The binder covers a largely hydrophobic helical face, edged with charged residues, and the long loop beside it on a four helix bundle protein from Leeuwenhoekiella. It is an 83-residue minibinder: its helix 1 meets one end of this face, helix 2 runs along it, and helix 3 reaches the loop. Nothing here has been tested experimentally, and all structures and effects on binding are a model's predictions.

Target sequence: MESFRINARDNLLLEIIAYQIATDQSDYFNRYKRSLHLYESYLFEKLFKMKRASNNLIEGILKRNKFKFLNSSRDTFFKMETHTISNYKGHSIKKYENQKFEVLLNYLNQLENKALQKALFDQLTRINQFVNGLETYHLNRSYVE

Starting binder, the first running best: MPKFSATIETDEDLLAAHQALVDYFVENRGLSEGDARLVAAFALVEGLFDDTAGDEAFDVRREDGKAHLTIDLEEIFLPFLER

Structure prediction before any mutation:
Amino acid sequence: MESFRINARDNLLLEIIAYQIATDQSDYFNRYKRSLHLYESYLFEKLFKMKRASNNLIEGILKRNKFKFLNSSRDTFFKMETHTISNYKGHSIKKYENQKFEVLLNYLNQLENKALQKALFDQLTRINQFVNGLETYHLNRSYVE
Amino acid sequence: MPKFSATIETDEDLLAAHQALVDYFVENRGLSEGDARLVAAFALVEGLFDDTAGDEAFDVRREDGKAHLTIDLEEIFLPFLER
Repeated sequence: MESFRINARDNLLLEIIAYQIATDQSDYFNRYKRSLHLYESYLFEKLFKMKRASNNLIEGILKRNKFKFLNSSRDTFFKMETHTISNYKGHSIKKYENQKFEVLLNYLNQLENKALQKALFDQLTRINQFVNGLETYHLNRSYVE
Repeated sequence: MPKFSATIETDEDLLAAHQALVDYFVENRGLSEGDARLVAAFALVEGLFDDTAGDEAFDVRREDGKAHLTIDLEEIFLPFLER
């Protein structure tokens, strides 16, 4: 029932946040589709769904405020690797998601709408809590090869 | 080397600056609209709202409630596809 009214600054910040999440959402979905083991399938499906839920929230906010919501190409993000820390090699999903959370916090903290800031923080914290609860022996694969 | 300049006082100013940067990146750098929107959003956020001063690509002068932003568009691109 509550709708967030946002200004142009918060719109730009949300687009950056949504890009970071959408890249992960797509990668986890592809990993889910390719997984051959029950635990791996469960893990990637869960991560995919949590990322999707976060982006659905952002998409709804942008559309209700008459802003565009366009998905960016993952290939462009790879080619812009000096802009973010999201292009990890040789790191566990836990380490990757912890560093992604720090990147997202940087943009989140710049939002002027504090109710929106809290709603997004709560959503993203669920992802971080999930990955921090994973046992280290379950999955320590490189996220990006 | 092209420099982008904009004076930002209102939401309309910011949205216009964003669209101008998007148009530049689509037309001159071959980016998709989605990628152009992202790069443009990053450039404006870094240039206007980052409290870290001194980045060579950005110059911001603030007076009378306005922000006069100049962005060196060659300096903000990553040197990976264009080089």

## Round 1: L14D

L14D, in binder helix 1, is predicted to weaken binding greatly. The leucine lies against target A8, R9 and L12, whereas the aspartate variant cannot be placed reliably. Burying a carboxylate on this mostly nonpolar patch probably costs more than the nearby arginine can repay.

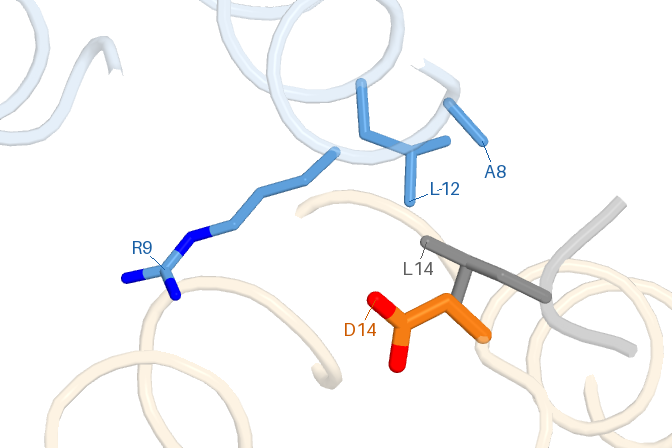
L14D beside target A8, R9 and L12, with the old side chain in gray, the new one in orange and target residues in blue. In every panel, a dashed line is a polar contact in that particular model; only those that persist from model to model count as bonds in the text.

## Round 2: D35H/F80Q

The pair D35H/F80Q ranks worse than the starting design. In helix 2, binder D35 hydrogen bonds to target S72 and T76, and histidine trades those bonds for packing against target F78. In helix 3, F80 rests on target K79 and M80, while glutamine finds no lasting partner. Either loss along the target loop could be responsible.

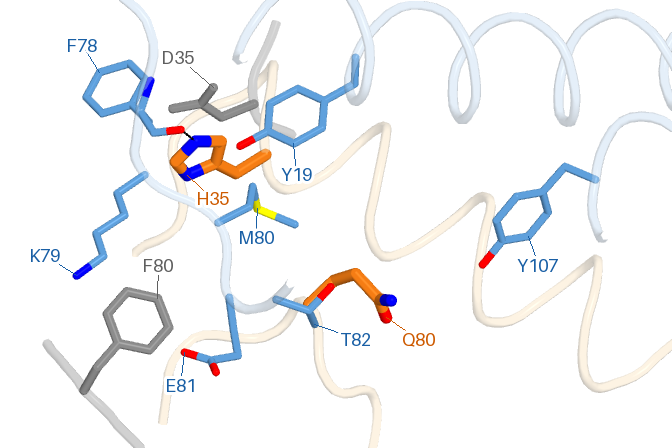
D35H/F80Q, with target Y19, Y107 and the stretch from F78 to T82.

## Round 3: L38K

L38K, in helix 2, is predicted to be severely damaging. Binder L38 sits against the ring of target Y19, and with lysine the model finds no convincing arrangement of the complex. The likely problem is a charge where the two helices need to exclude water. The starting design remains the running best.

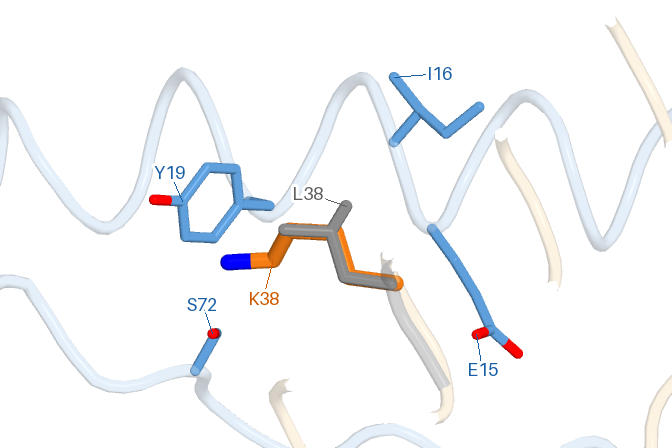
L38K laid onto the earlier design's pose, near target E15, I16, Y19 and S72.

## Round 4: F49Y/L78I

F49Y/L78I is predicted to strengthen binding, and both edits enter the running best. Tyrosine keeps the phenylalanine's contact between helix 2 and target R9 while adding a hydroxyl, which may suit that polar neighbour. In helix 3, isoleucine gives up the leucine's marginal contact with target K79. Elsewhere, binder L38 gains target M80. Neither edit can be credited separately.

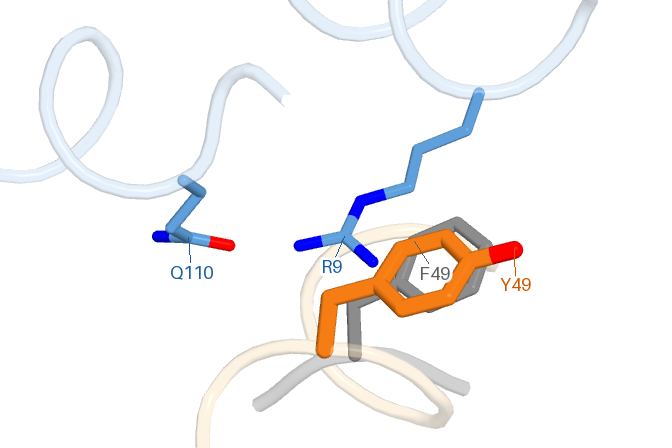
F49Y beside target R9 and Q110.

## Round 5: L38M

L38M is predicted to be tolerated, with no real gain, so leucine stays. Methionine touches target Y19 and M80 just as leucine does. Set beside the lysine result, this suggests that hydrophobic character matters more here than exact shape.

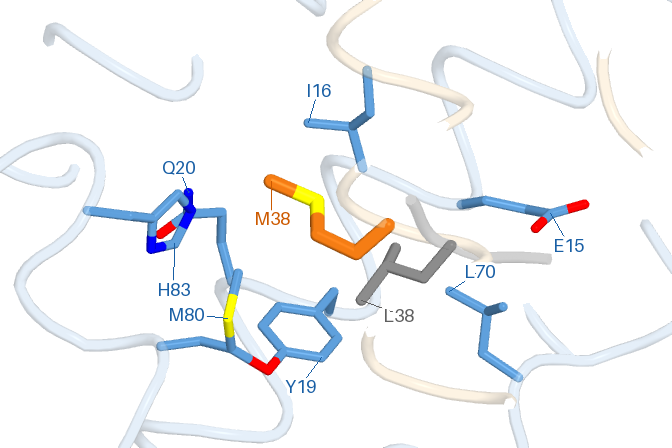
L38M among target residues including I16, Y19, L70 and M80.

## Round 6: D11Q

With D11Q in helix 1, the design ranks far worse than the running best. Binder D11 lies against target N7 and A8 and hydrogen bonds to the A8 backbone. Glutamine keeps the packing and reaches target F67, but lacks that bond. The binder shifts: its L14 gains target F69, while its L15, H18 and E33 lose target A8, L12 and K68, respectively. The short aspartate appears to hold helix 1 in register.

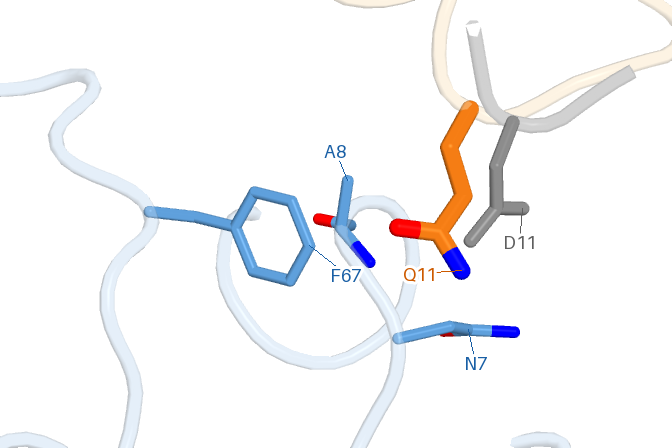
D11Q with target N7, A8 and F67.

## Round 7: D11V/D35N

D11V/D35N is far inferior by the score. In the running best, binder D11 bonds to the backbone of target A8 and D35 leans on target T76; the variant has no dependable placement. Valine's side chain cannot accept a hydrogen bond, which fits the reading of D11Q, although D35N may contribute too.

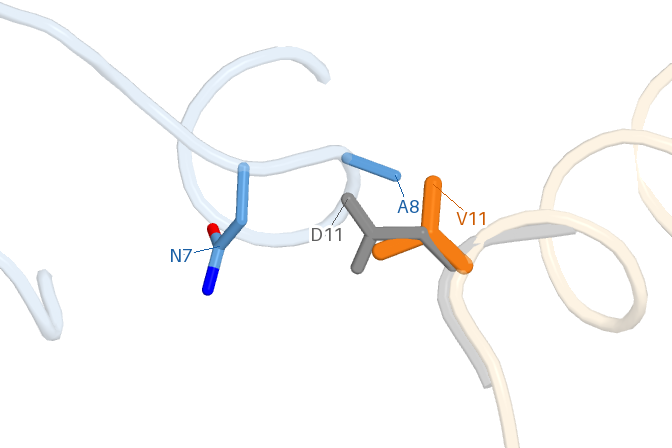
D11V superimposed on the earlier design's pose, beside target N7 and A8.

## Round 8: F4L/Y49L

Together, F4L/Y49L are predicted to weaken binding sharply. Binder position 4, in strand 1, has no persistent target contact with either residue. At 49, leucine retains target R9 and adds L13, so the contacts do not explain the drop. Losing a ring against the arginine could matter, as could a disturbance of the binder's own fold by F4L.

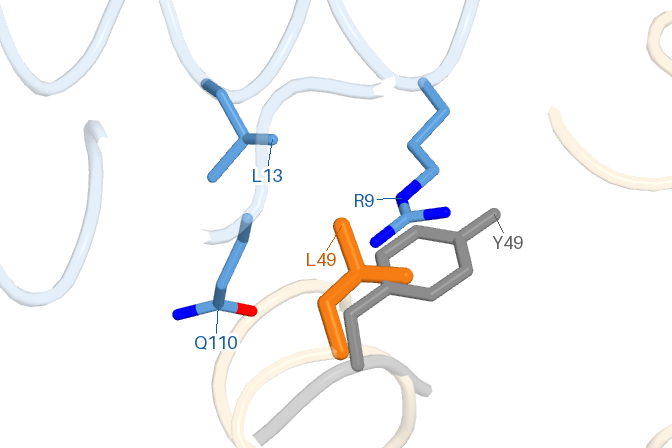
Y49L with target R9, L13 and Q110.

## Round 9: P79H

P79H, in helix 3, leaves the ranking essentially unchanged and is not kept. Neither proline nor histidine engages the target steadily in this comparison. Binder D35 loses target T76, and binder L38 and F42 lose target M80, which suggests that these particular loop contacts contribute little.

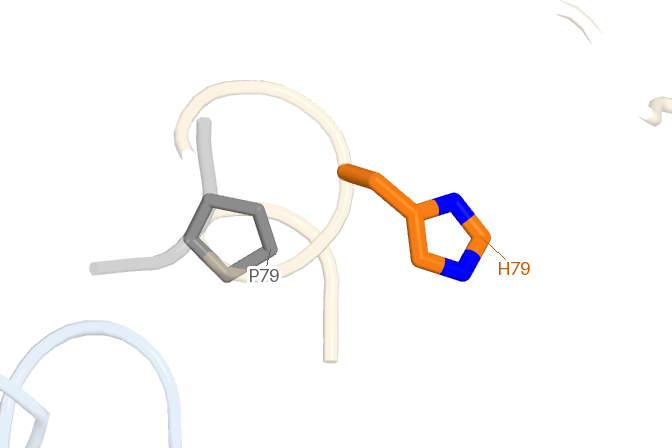
P79H with the old binder laid onto the new pose and no target residue near enough to draw.

## Round 10: D11W/L14F

The helix 1 pair D11W/L14F ranks far worse. The original residues fit around target N7, A8, R9 and L12, but with both aromatics the model cannot settle on a binding position. Crowding is plausible, as is loss of the aspartate's bond to the target backbone. Whether phenylalanine alone would fit at 14 remains open.

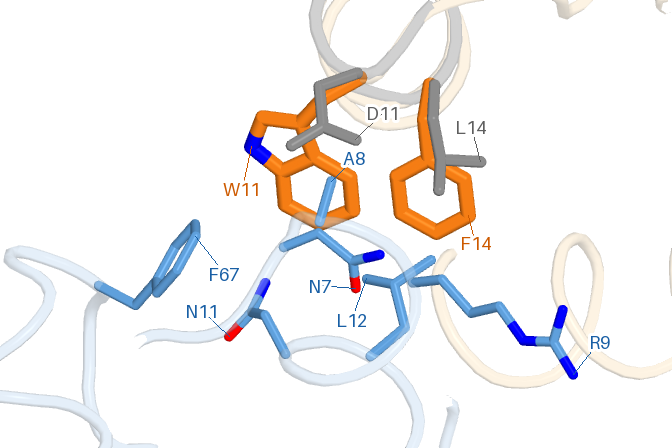
D11W/L14F laid onto the earlier design's pose, with target residues including N7, A8, R9 and L12.

## Round 11: F80Y

F80Y is level with the running best by the score, so phenylalanine is retained. By now binder F80 only grazes target K79, and tyrosine makes no stable contact. Binder E75 gains a backbone hydrogen bond with target K79, while D35 loses target T76. Position 80 seems peripheral enough to accommodate a hydroxyl.

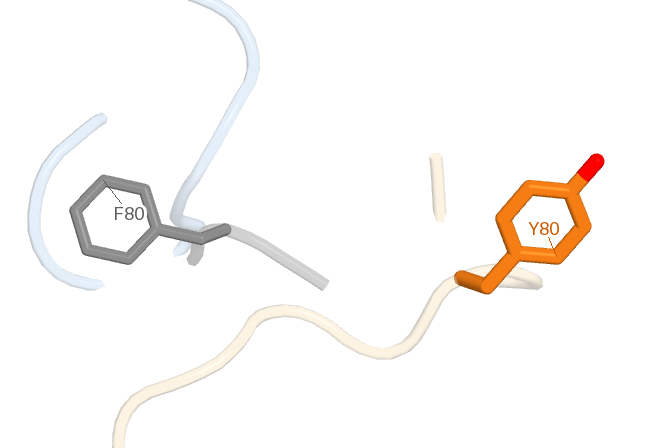
F80Y with the old binder superimposed on the new pose, where no target residue is close enough to show.

## Round 12: G34W

G34W, in helix 2, is predicted to be damaging. Glycine only brushes target L70, whereas tryptophan spreads across target Y19, L70, S72, T76 and F77. The binder moves, however, and its L38 and F42 come away from target M80. The large ring probably gains its contacts at the expense of how the helix is seated.

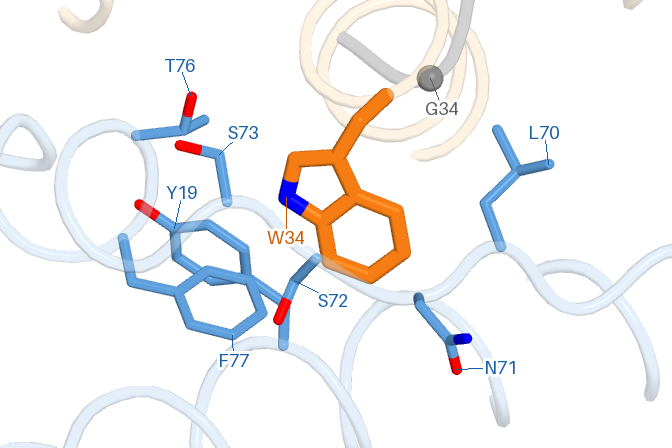
G34W among target residues including Y19, L70, S72, T76 and F77.

## Round 13: E33K

The charge reversal E33K ranks far below the running best. Binder E33, at the start of helix 2, forms a salt bridge with target K68, and the lysine variant yields no trustworthy complex. Replacing an attraction with repulsion between two lysines is the natural inference.

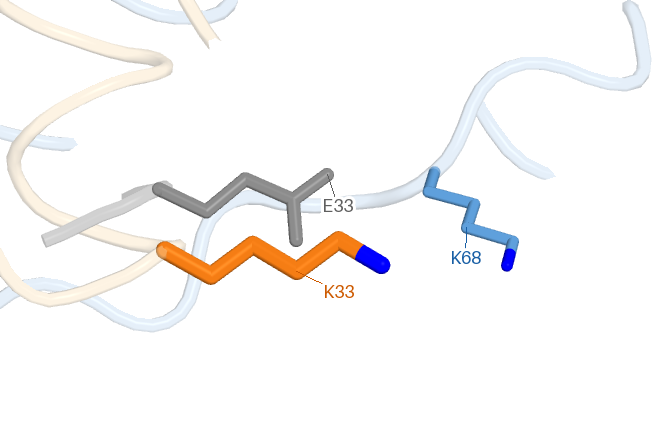
E33K beside target K68.

## Round 14: E33P/Y49R

E33P/Y49R is predicted to be roughly neutral and is not carried forward. Proline gives up the salt bridge to target K68, and arginine leaves target R9 for a faint contact with Q110. The binder shifts, bringing its V45 against target Y107 and its E46 into a hydrogen bond with that tyrosine, while its D35 and L38 lose target T76 and M80. These gains may offset the losses. The salt bridge is dispensable in this setting, suggesting that E33K suffers mainly from the added positive charge.

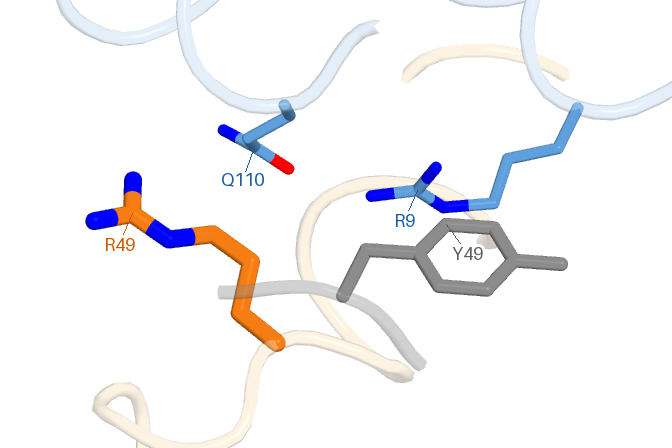
Y49R with target R9 and Q110.

## Round 15: H18F

A large weakening of binding is predicted for H18F, in helix 1. Binder H18 rests against target L12, and with phenylalanine the binder's placement becomes uncertain. Although a leucine neighbour might seem to invite a nonpolar ring, target E15 is also close, and the smaller, polar histidine may suit that boundary better.

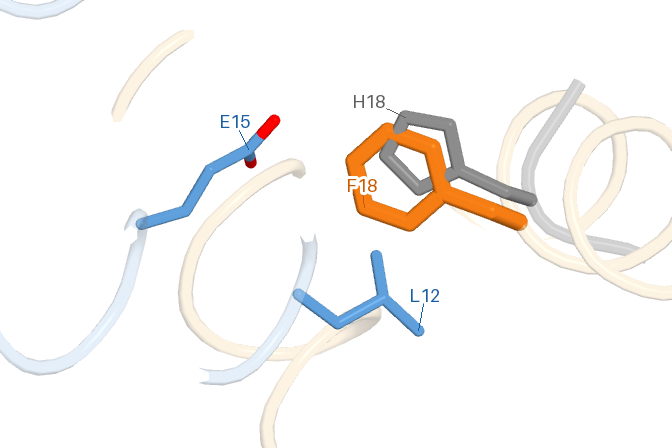
H18F beside target L12 and E15.

## Round 16: L15A

L15A is superior by the score and joins the running best. Leucine in helix 1 presses on target A8, which alanine scarcely reaches. Farther along the interface, binder F42 gains target F78 and L38 loses target M80. The local contacts do not explain the benefit, though less bulk may let the binder settle more comfortably.

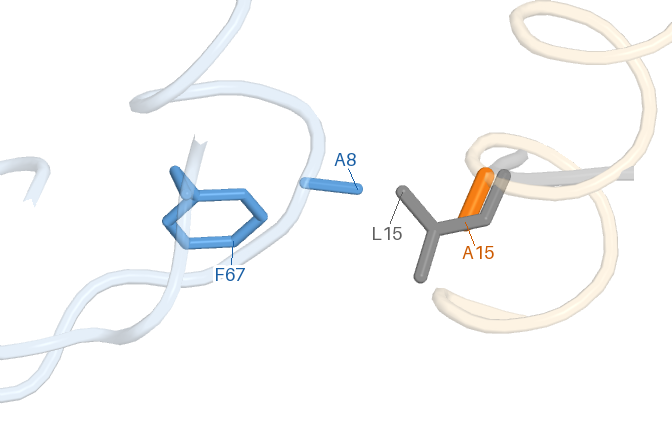
L15A with target A8 and F67.

## Round 17: D50I

D50I, in the loop after helix 2, is predicted to be advantageous and is kept. Aspartate has no steady partner on the target, while isoleucine lies against Y107. Binder V45 also meets that tyrosine, E46 hydrogen bonds to it, and Y49 reaches target Q110. Replacing a carboxylate with a branched hydrophobic group probably lets this end of the binder close onto a second target helix.

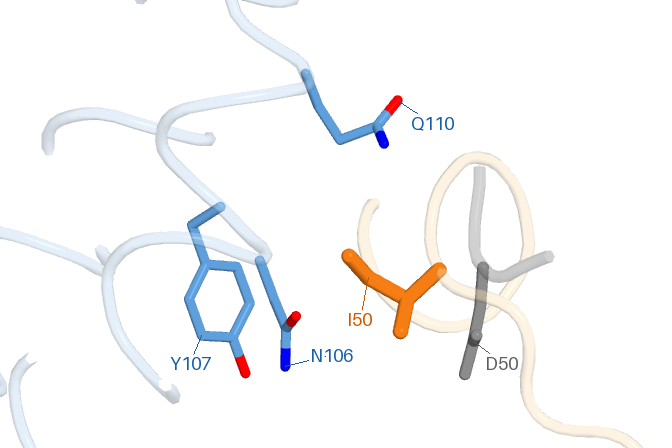
D50I with target N106, Y107 and Q110.

## The resulting design and the target's preferences

The best design overall carries L15A/F49Y/D50I/L78I. It ranks far better than the start, and its interface is predicted with confidence.

Final sequence: MPKFSATIETDEDLAAAHQALVDYFVENRGLSEGDARLVAAFALVEGLYIDTAGDEAFDVRREDGKAHLTIDLEEIFIPFLER

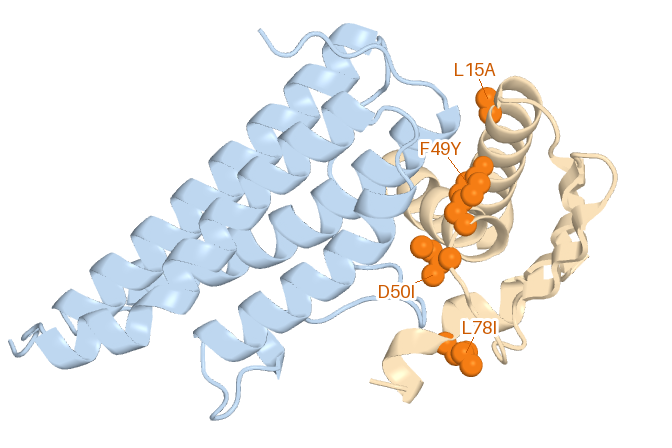
The whole final complex, with the target in pale blue, the binder in pale orange and side chains that differ from the start as orange spheres.

The predictions favor a hydrophobic centre, with binder L14, L38, A41, F42, L44 and V45 covering target L12, L13, I16 and Y19. Leucine and methionine both serve at 38, while lysine there and aspartate at 14 are strongly disfavored. In helix 1, fit appears to count for more than bulk: the preferred residues are aspartate at 11 for the target A8 backbone, a small alanine at 15, and histidine rather than phenylalanine at 18.

At the start of helix 2, the favored design pairs binder E33 with target K68, R37 with target E15, and D35 with target S72 and S73. Lysine at 33 and tryptophan at 34 are best avoided. At the other end, the predictions favor a hydrophobic residue at 50 against target Y107. Tyrosine at 49 fits beside target R9 and Q110, although its evidence comes only from paired edits. Binder positions 79 and 80 appear more forgiving, accepting histidine and tyrosine, respectively.